# A minibinder at the strand edge and helix of an archaeal thioredoxin

The starting design, a 66-residue minibinder, lays its third strand alongside a strand of its target, thioredoxin from a Desulfurococcaceae archaeon. All structures and binding effects described here are inferred by computation, not observed.

Target: MYELRSKEEFIRALNGNEVVLVGFYEPGIRENRVFDESLKNLERVIDQRILVCRVNMKDHPEINHSIYKAPTIRVYYKGELVFEQIGCLNTVELNVKVIRRGIREVFRKRNINVRV

Starting binder: QVSASDRIATADVYVERGSVRLVRYNADGTVLSEERFPKSVSAAEVAALWDDLDPPVVERIIDRDQ

This is the structural model for those sequences.
């Protein structure tokens, strides 16, 4: 899982990878335990061609100017935002299921052949 | 013992100008999570995603694209 530390790194991630999943987090919120474990679980089970990244929203406001709440997941396909989850479900198992199902439906509708 | 009721959230689906948004609520009515889909995914398809995870709890589909 790659920690993005600048807007340049974020742009390079989007330009260099067909699919990018970015987890935006804020230190010190109660959802972090479930959210962090959800990102780790997703990285293990989804297609290895999907770049999984995370951003500390407090340290890097230049990356997240349009995100108003942590935690948030954004999925980009060829640099286009195609799926977003704001907030976090209560268990890792449920949260991962919801995220994967949502992405799969978007990918199915767009004929994106990347395993999720 | 883990029951389905411990993970059940109610949900509404909003059809907006640029997106379809699924909003999940805690039992106390506060927002738990929101998922945002491009318009290529229909409101009915978004609502059906909930059916696969838990008993159907999508309460309403609300068209705000007018």
């Amino acid at each position: 899982m790659y920690e993005l530390r600048s807007k340049e790194e974020f742009i390079r991630a989007l330009n260099g990878n067909e699919v990018v999943l970015v987890g935006f987090y804020e230190p010190g919120i109660r959802e972090n335990r479930v959210f962090d474990e959800s990102l780790k679980n997703l990285e293990r089970v989804i297609d290895q061609r999907i770049l999984v990244c995370r951003v500390n929203m407090k340290d890097h406001p230049e990356i997240n100017h349009s995100i108003y709440k942590a935690p948030t997941i954004r999925v980009y396909y060829k640099g286009e935002l195609v799926f977003e989850q704001i907030g976090c479900l209560n268990t890792v198992e449920l949260n991962v299921k919801v995220i994967r199902r949502g992405i799969r439906e978007v990918f199915r509708k767009r004929n994106i052949n990347v395993r999720v | 013992q883990v029951s389905a009721s411990d993970r059940i959230a109610t949900a509404d689906v909003y059809v907006e100008r640029g997106s379809v948004r699924l909003v999940r609520y805690n039992a106390d009515g506060t927002v738990l999570s929101e998922e945002r889909f491009p318009k290529s995914v229909s409101a009915a398809e978004v609502a059906a995603l909930w059916d696969d995870l838990d008993p159907p709890v999508v309460e309403r589909i609300i068209d705000r694209d007018q």

The binder's Glu34 and Arg36 form backbone hydrogen bonds with the target's Ile86 and Glu84, while its Phe37 rests against Phe83, Gly102 and Val106. The binder's helix meets a charged target helix bearing Arg101, Glu105, Arg108 and Lys109. Mutations are always in the binder, and residues numbered above 66 always belong to the target.

## The helix contact and the paired strand

The first variant, with arginine in place of Glu45 and tyrosine in place of Ile61, is predicted to be strongly deleterious relative to the start. No reliable binding pose emerges. Glu45 forms salt bridges with the target's Arg108 and Lys109, which arginine cannot replace; Ile61 has no consistent target contact.

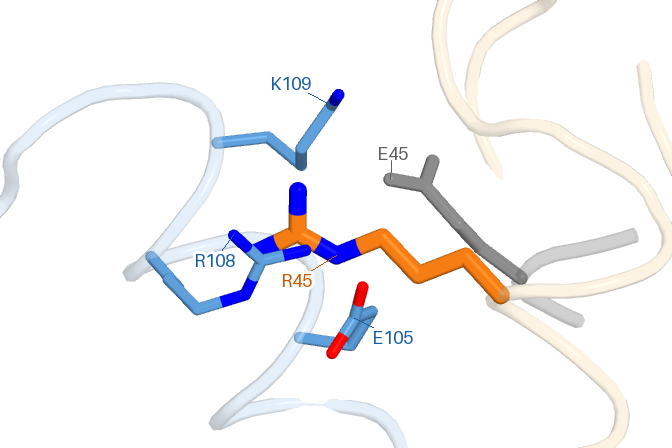
Arginine at 45, overlaid on the earlier pose near Glu105, Arg108 and Lys109, with the old side chain gray, the new one orange and target residues blue. Only one of the repeated predictions is pictured each time, with dashes for its possible hydrogen bonds; only those that persist from model to model count as bonds in the text.

Serine in place of Glu34, with glycine in place of Leu53, is also predicted to be strongly deleterious. Glycine removes the side chain that rests on the target's Lys97, and serine may support strand pairing less well, but without a dependable pose neither explanation can be checked.

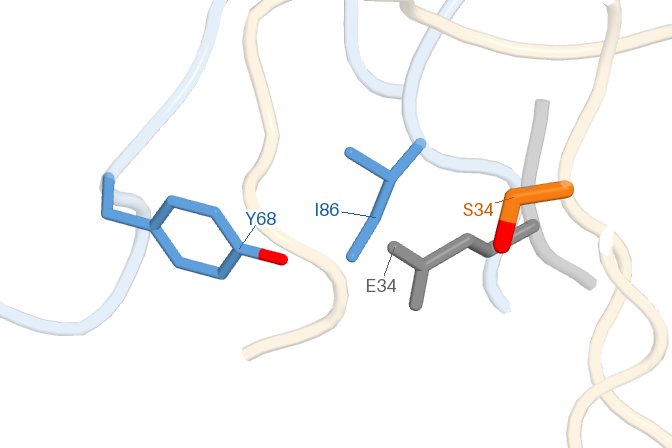
Serine at 34, overlaid on the earlier pose near the target's Tyr68 and Ile86.

On its own, arginine in place of Glu45 is predicted to be strongly deleterious, again leaving the pose uncertain. The charge reversal is therefore sufficient here, plausibly because this design leans on its salt bridges to Arg108 and Lys109.

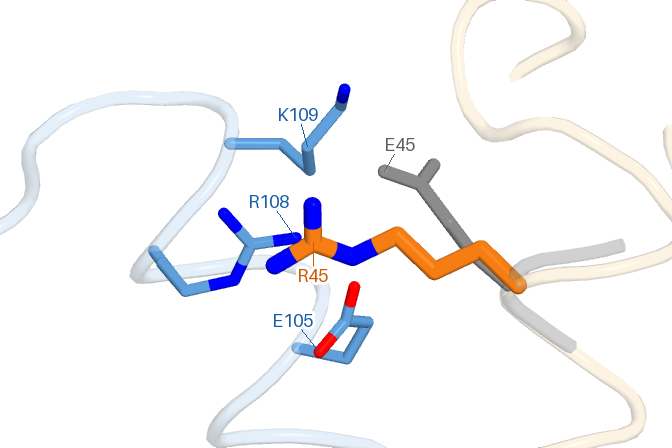
Arginine at 45, overlaid on the earlier pose beside the target's Glu105, Arg108 and Lys109.

Leucine in place of Phe37 and isoleucine in place of Val41 make a pair predicted to be strongly deleterious. The model cannot place this variant with confidence. Both original residues touch the target's Val106, so keeping them hydrophobic while changing their shapes appears insufficient.

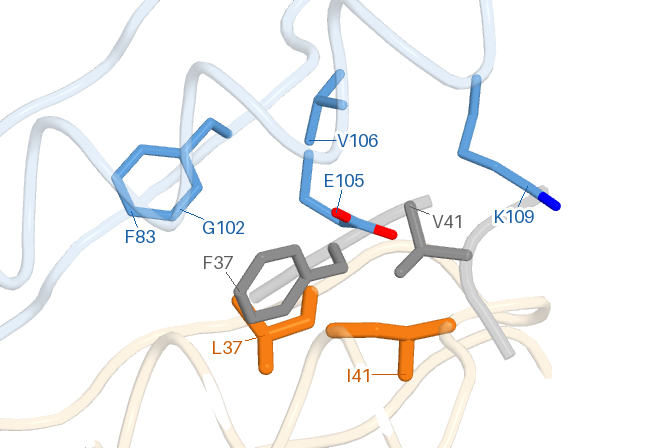
Leucine at 37 and isoleucine at 41, overlaid on the earlier pose near the target's Phe83, Gly102, Val106 and Lys109.

Alanine in place of Ser33, together with glutamine in place of Glu35, is predicted to be beneficial. Ser33 only grazes the target, whereas alanine settles against Gly87. Gln35 retains the packing on Phe83 and Gln85 and the hydrogen bond to Gln85, and adds a hydrogen bond to the backbone of Val98. An amide can donate hydrogen bonds where a carboxylate cannot, which may suit this partly nonpolar site. The pair is carried forward in the best design so far, with neither mutation's share established.

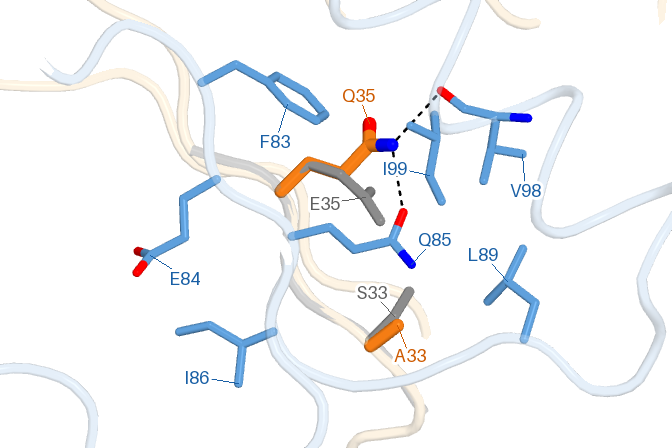
Alanine at 33 and glutamine at 35, with the target's Phe83, Gln85, Ile86 and Val98.

## Along the target helix and its flanking loops

Phenylalanine in place of both Leu49 and Leu53 is predicted to be deleterious compared with the new best design. Phe49 extends its packing to the target's Arg101 and Gly102, and Phe53 reaches Leu94, Lys97 and Val98. The added contact does not explain the loss, though bulky rings may crowd the helices.

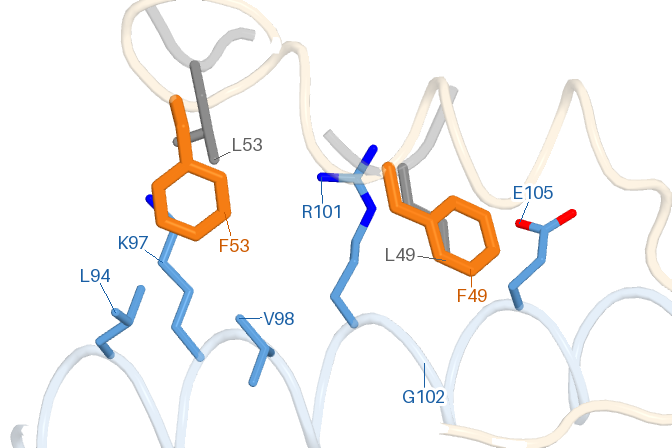
Phenylalanines at 49 and 53, with the target's Leu94, Lys97, Val98, Arg101, Gly102 and Glu105.

Histidine in place of Lys39 is likewise predicted to be deleterious. Neither side chain steadily touches the target, so the contacts offer no reason.

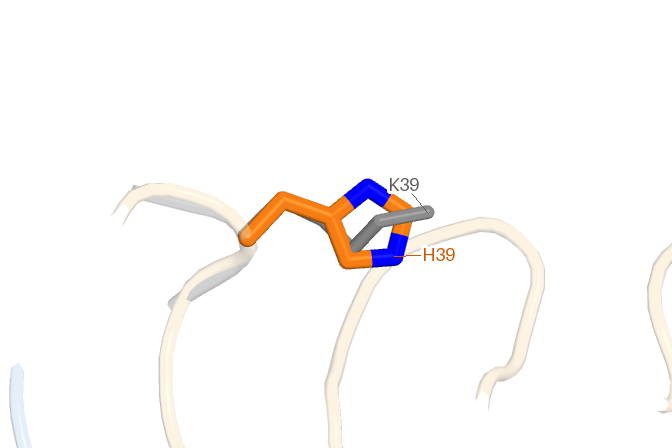
Histidine at 39, with no target residue near enough to draw.

Restoring glutamate in place of Gln35 while putting aspartate in place of Leu49 is predicted to be strongly deleterious. No trustworthy pose remains. The amide that bonds to the backbone of the target's Val98 is gone, and a negative charge replaces the leucine lying against Glu105, where it may be repelled.

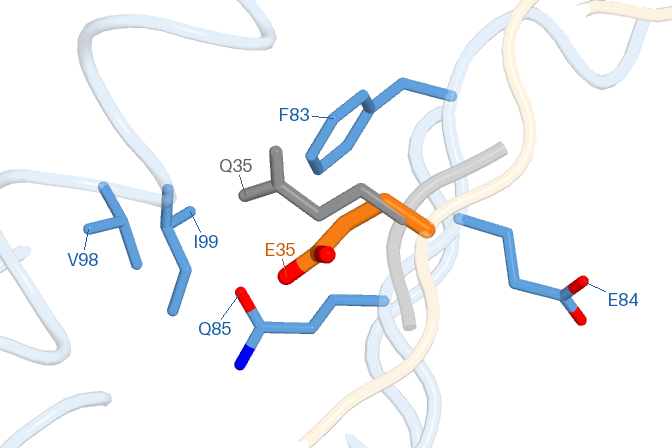
Glutamate at 35, overlaid on the earlier pose near the target's Phe83, Gln85 and Val98.

Arginine in place of Glu45, now alongside Ala33 and Gln35, is predicted to be deleterious, though less severely than before. This time the complex holds together. Arginine forms a salt bridge with the target's Glu105, but gives up those to Arg108 and Lys109 and brings a like charge near Arg108.

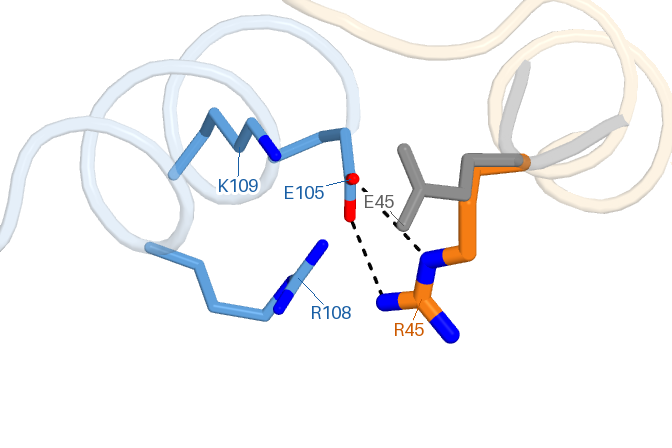
Arginine at 45 among the target's Glu105, Arg108 and Lys109.

The variant with phenylalanine in place of Leu32 and tyrosine in place of Phe37 is predicted to be deleterious. Phe32 keeps the target's Leu89 and adds Asn90, Tyr37 retains the original ring's partners, and Pro38 reaches Arg110. Ala33 loses Gly87, but these shifts identify no clear cause.

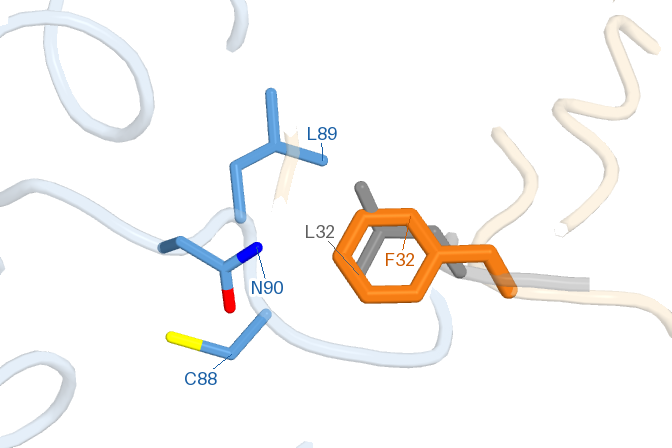
Phenylalanine at 32 beside the target's Cys88, Leu89 and Asn90.

With tyrosine in place of Leu49 and methionine in place of Trp50, the effect is predicted to be deleterious. Trp50 covers the target's Val98 and Arg101, while methionine makes no lasting contact. Tyr49 lies against Arg101 and Gly102 but loses the backbone hydrogen bond to Arg101 and the packing on Glu105. Leu53 gains contact with Lys97 and Val98, apparently too little to compensate.

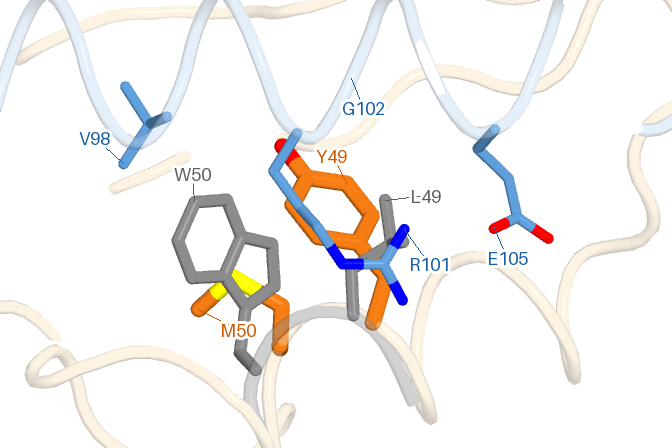
Tyrosine at 49 and methionine at 50, with the target's Val98, Arg101, Gly102 and Glu105.

## The strand edge and the patch around Val106

Arginine in place of Glu34, combined with alanine in place of Pro38, is predicted to be strongly deleterious. The backbone bond to the target's Ile86 survives, but arginine sits near the positive Lys69. Ala38 pairs with Val82 instead of packing on Val106 as proline does, and Ala33 leaves Gly87. Either repulsion or the rearranged loop could be responsible.

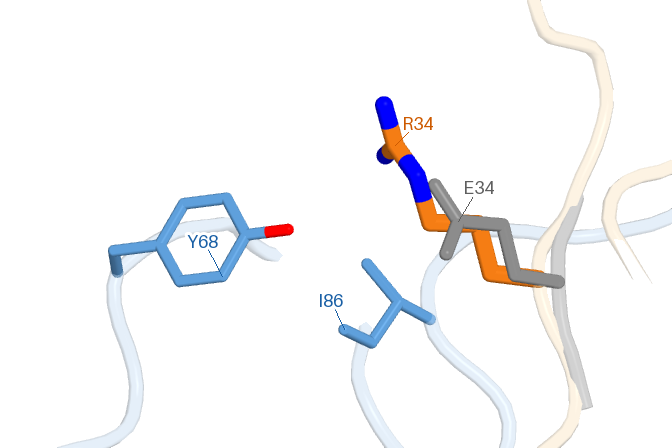
Arginine at 34 near the target's Tyr68 and Ile86.

Aspartate in place of Glu34 with alanine in place of Val41 is also predicted to be strongly deleterious. Aspartate preserves the charge and the backbone bond to Ile86, while Ala33 shifts from Gly87 to Gln85. Ala41, however, loses valine's contacts with the target's Glu105, Val106 and Lys109, and Pro38 lets go of Val106. Uncovering that patch is a plausible cause, though not an isolated one.

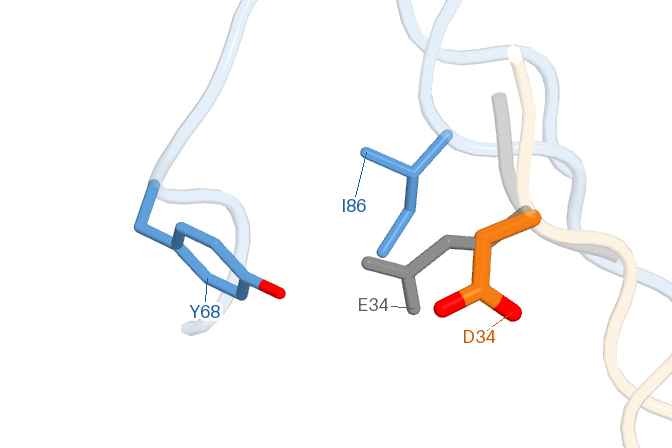
Aspartate at 34 near the target's Tyr68 and Ile86.

Taken alone, leucine in place of Phe37 is predicted to be strongly deleterious. Leucine touches the target's Gly102 but neither Phe83 nor Val106. Although Ser40 picks up Lys109, Val41 loses Val106, and the salt bridges from Arg36 to Glu84 and from Glu45 to Lys109 disappear. The flat ring seems to help seat its neighbors.

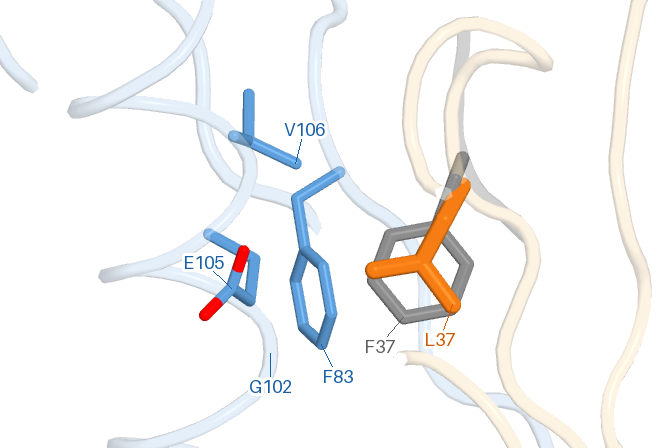
Leucine at 37 facing the target's Phe83, Gly102, Glu105 and Val106.

## Across the binder's sheet and back to the helix

Leucine in place of Arg24, on the binder's second strand, is predicted to be beneficial. In the best design so far, arginine rests on the target's Leu89; leucine merely brushes Val98. Elsewhere, Asp6 gains packing and a hydrogen bond with Asn90, Ala33 moves from Gly87 to Gln85, and Val41 loses Glu105. Removing a long, charged side chain near nonpolar residues may let the binder settle better. Leu24 is carried forward.

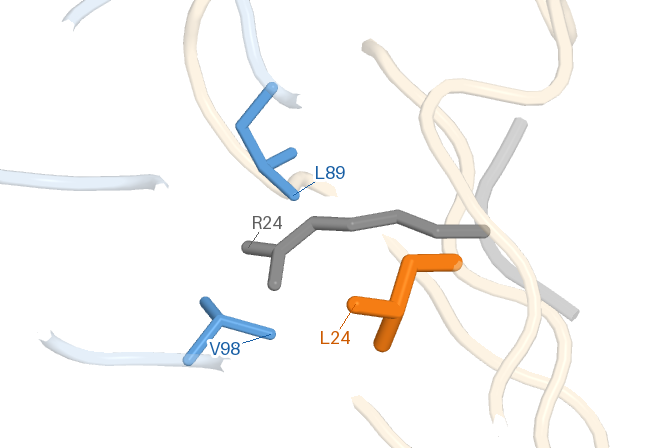
Leucine at 24 near the target's Leu89 and Val98.

Against this updated design, leucine in place of Ala4 plus histidine in place of Lys39 is predicted to be neutral and is not kept. Neither position holds a target contact before or after, although Ala33 gains Leu89. The contacts do not show why histidine is tolerated this time.

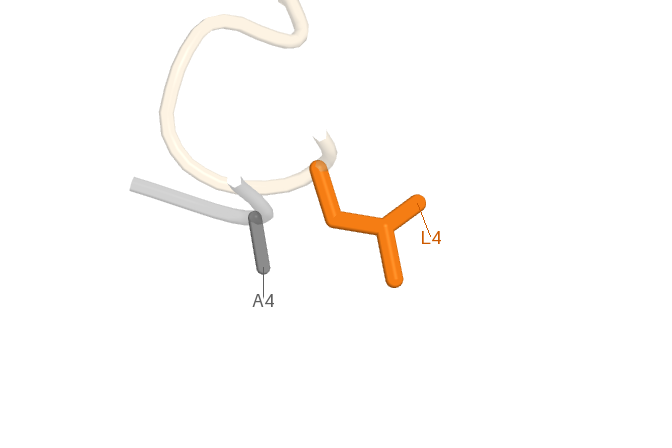
Leucine at 4, with no target residue close enough to show.

Threonine in place of Phe37 is predicted to be deleterious. It keeps the target's Phe83 and Val106 but loses Gly102, despite gains by Ala33 on Leu89 and Val41 on Glu105. Like leucine, it seems unable to span the whole patch.

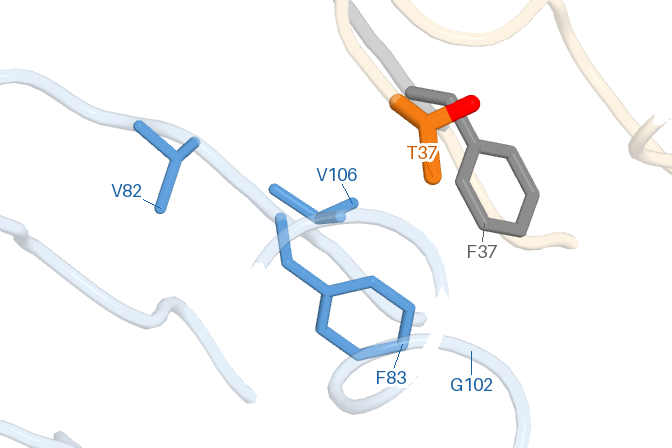
Threonine at 37 with the target's Val82, Phe83, Gly102 and Val106.

With Leu24 present, arginine in place of Glu45 is predicted to be neutral and is not retained. It again trades salt bridges with the target's Arg108 and Lys109 for one with Glu105, while Leu24 packs on Val98 and Val41 regains Glu105. A better-anchored binder may depend less on this charge.

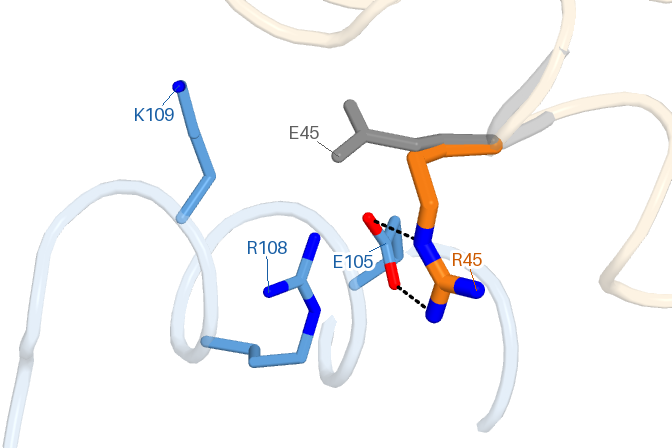
Arginine at 45 in the Leu24 design, beside the target's Glu105, Arg108 and Lys109.

## The resulting complex

The best design overall carries Leu24, Ala33 and Gln35. It is predicted to bind far better than the start, with a confidently modelled interface.

Final binder: QVSASDRIATADVYVERGSVRLVLYNADGTVLAEQRFPKSVSAAEVAALWDDLDPPVVERIIDRDQ

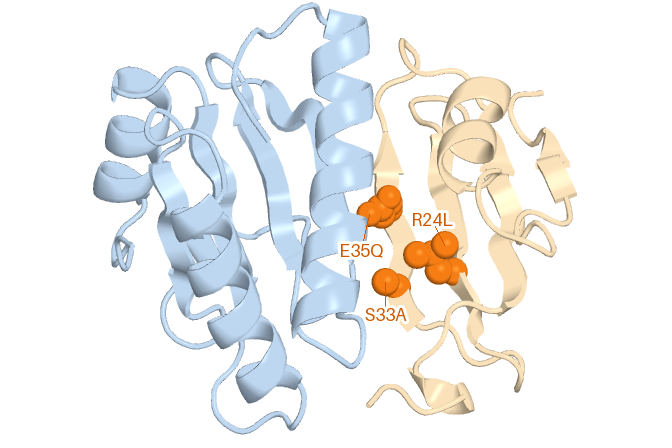
The final complex, with the target pale blue, the binder pale orange and the side chains that differ from the start as orange spheres.

## What this target wants

The predictions favor a binder strand paired through positions 34 and 36 with the target's Ile86 and Glu84, and phenylalanine at 37 spanning Phe83, Gly102 and Val106. Pro38 and Val41 complete the cover over Val106, while Leu49 and Trp50 lie against the target helix around Arg101. Leucine is preferred to arginine at 24, and alanine at 33 with an amide at 35 is favored as a pair. Glutamate at 45 complements Arg108 and Lys109, but matters less as the rest improves.

The predictions argue most clearly against leucine or threonine at 37. From combined mutations, they also caution against shrinking 41 or 50, placing aromatic rings or an acid at 49, and putting a positive charge at 34 near the target's Lys69.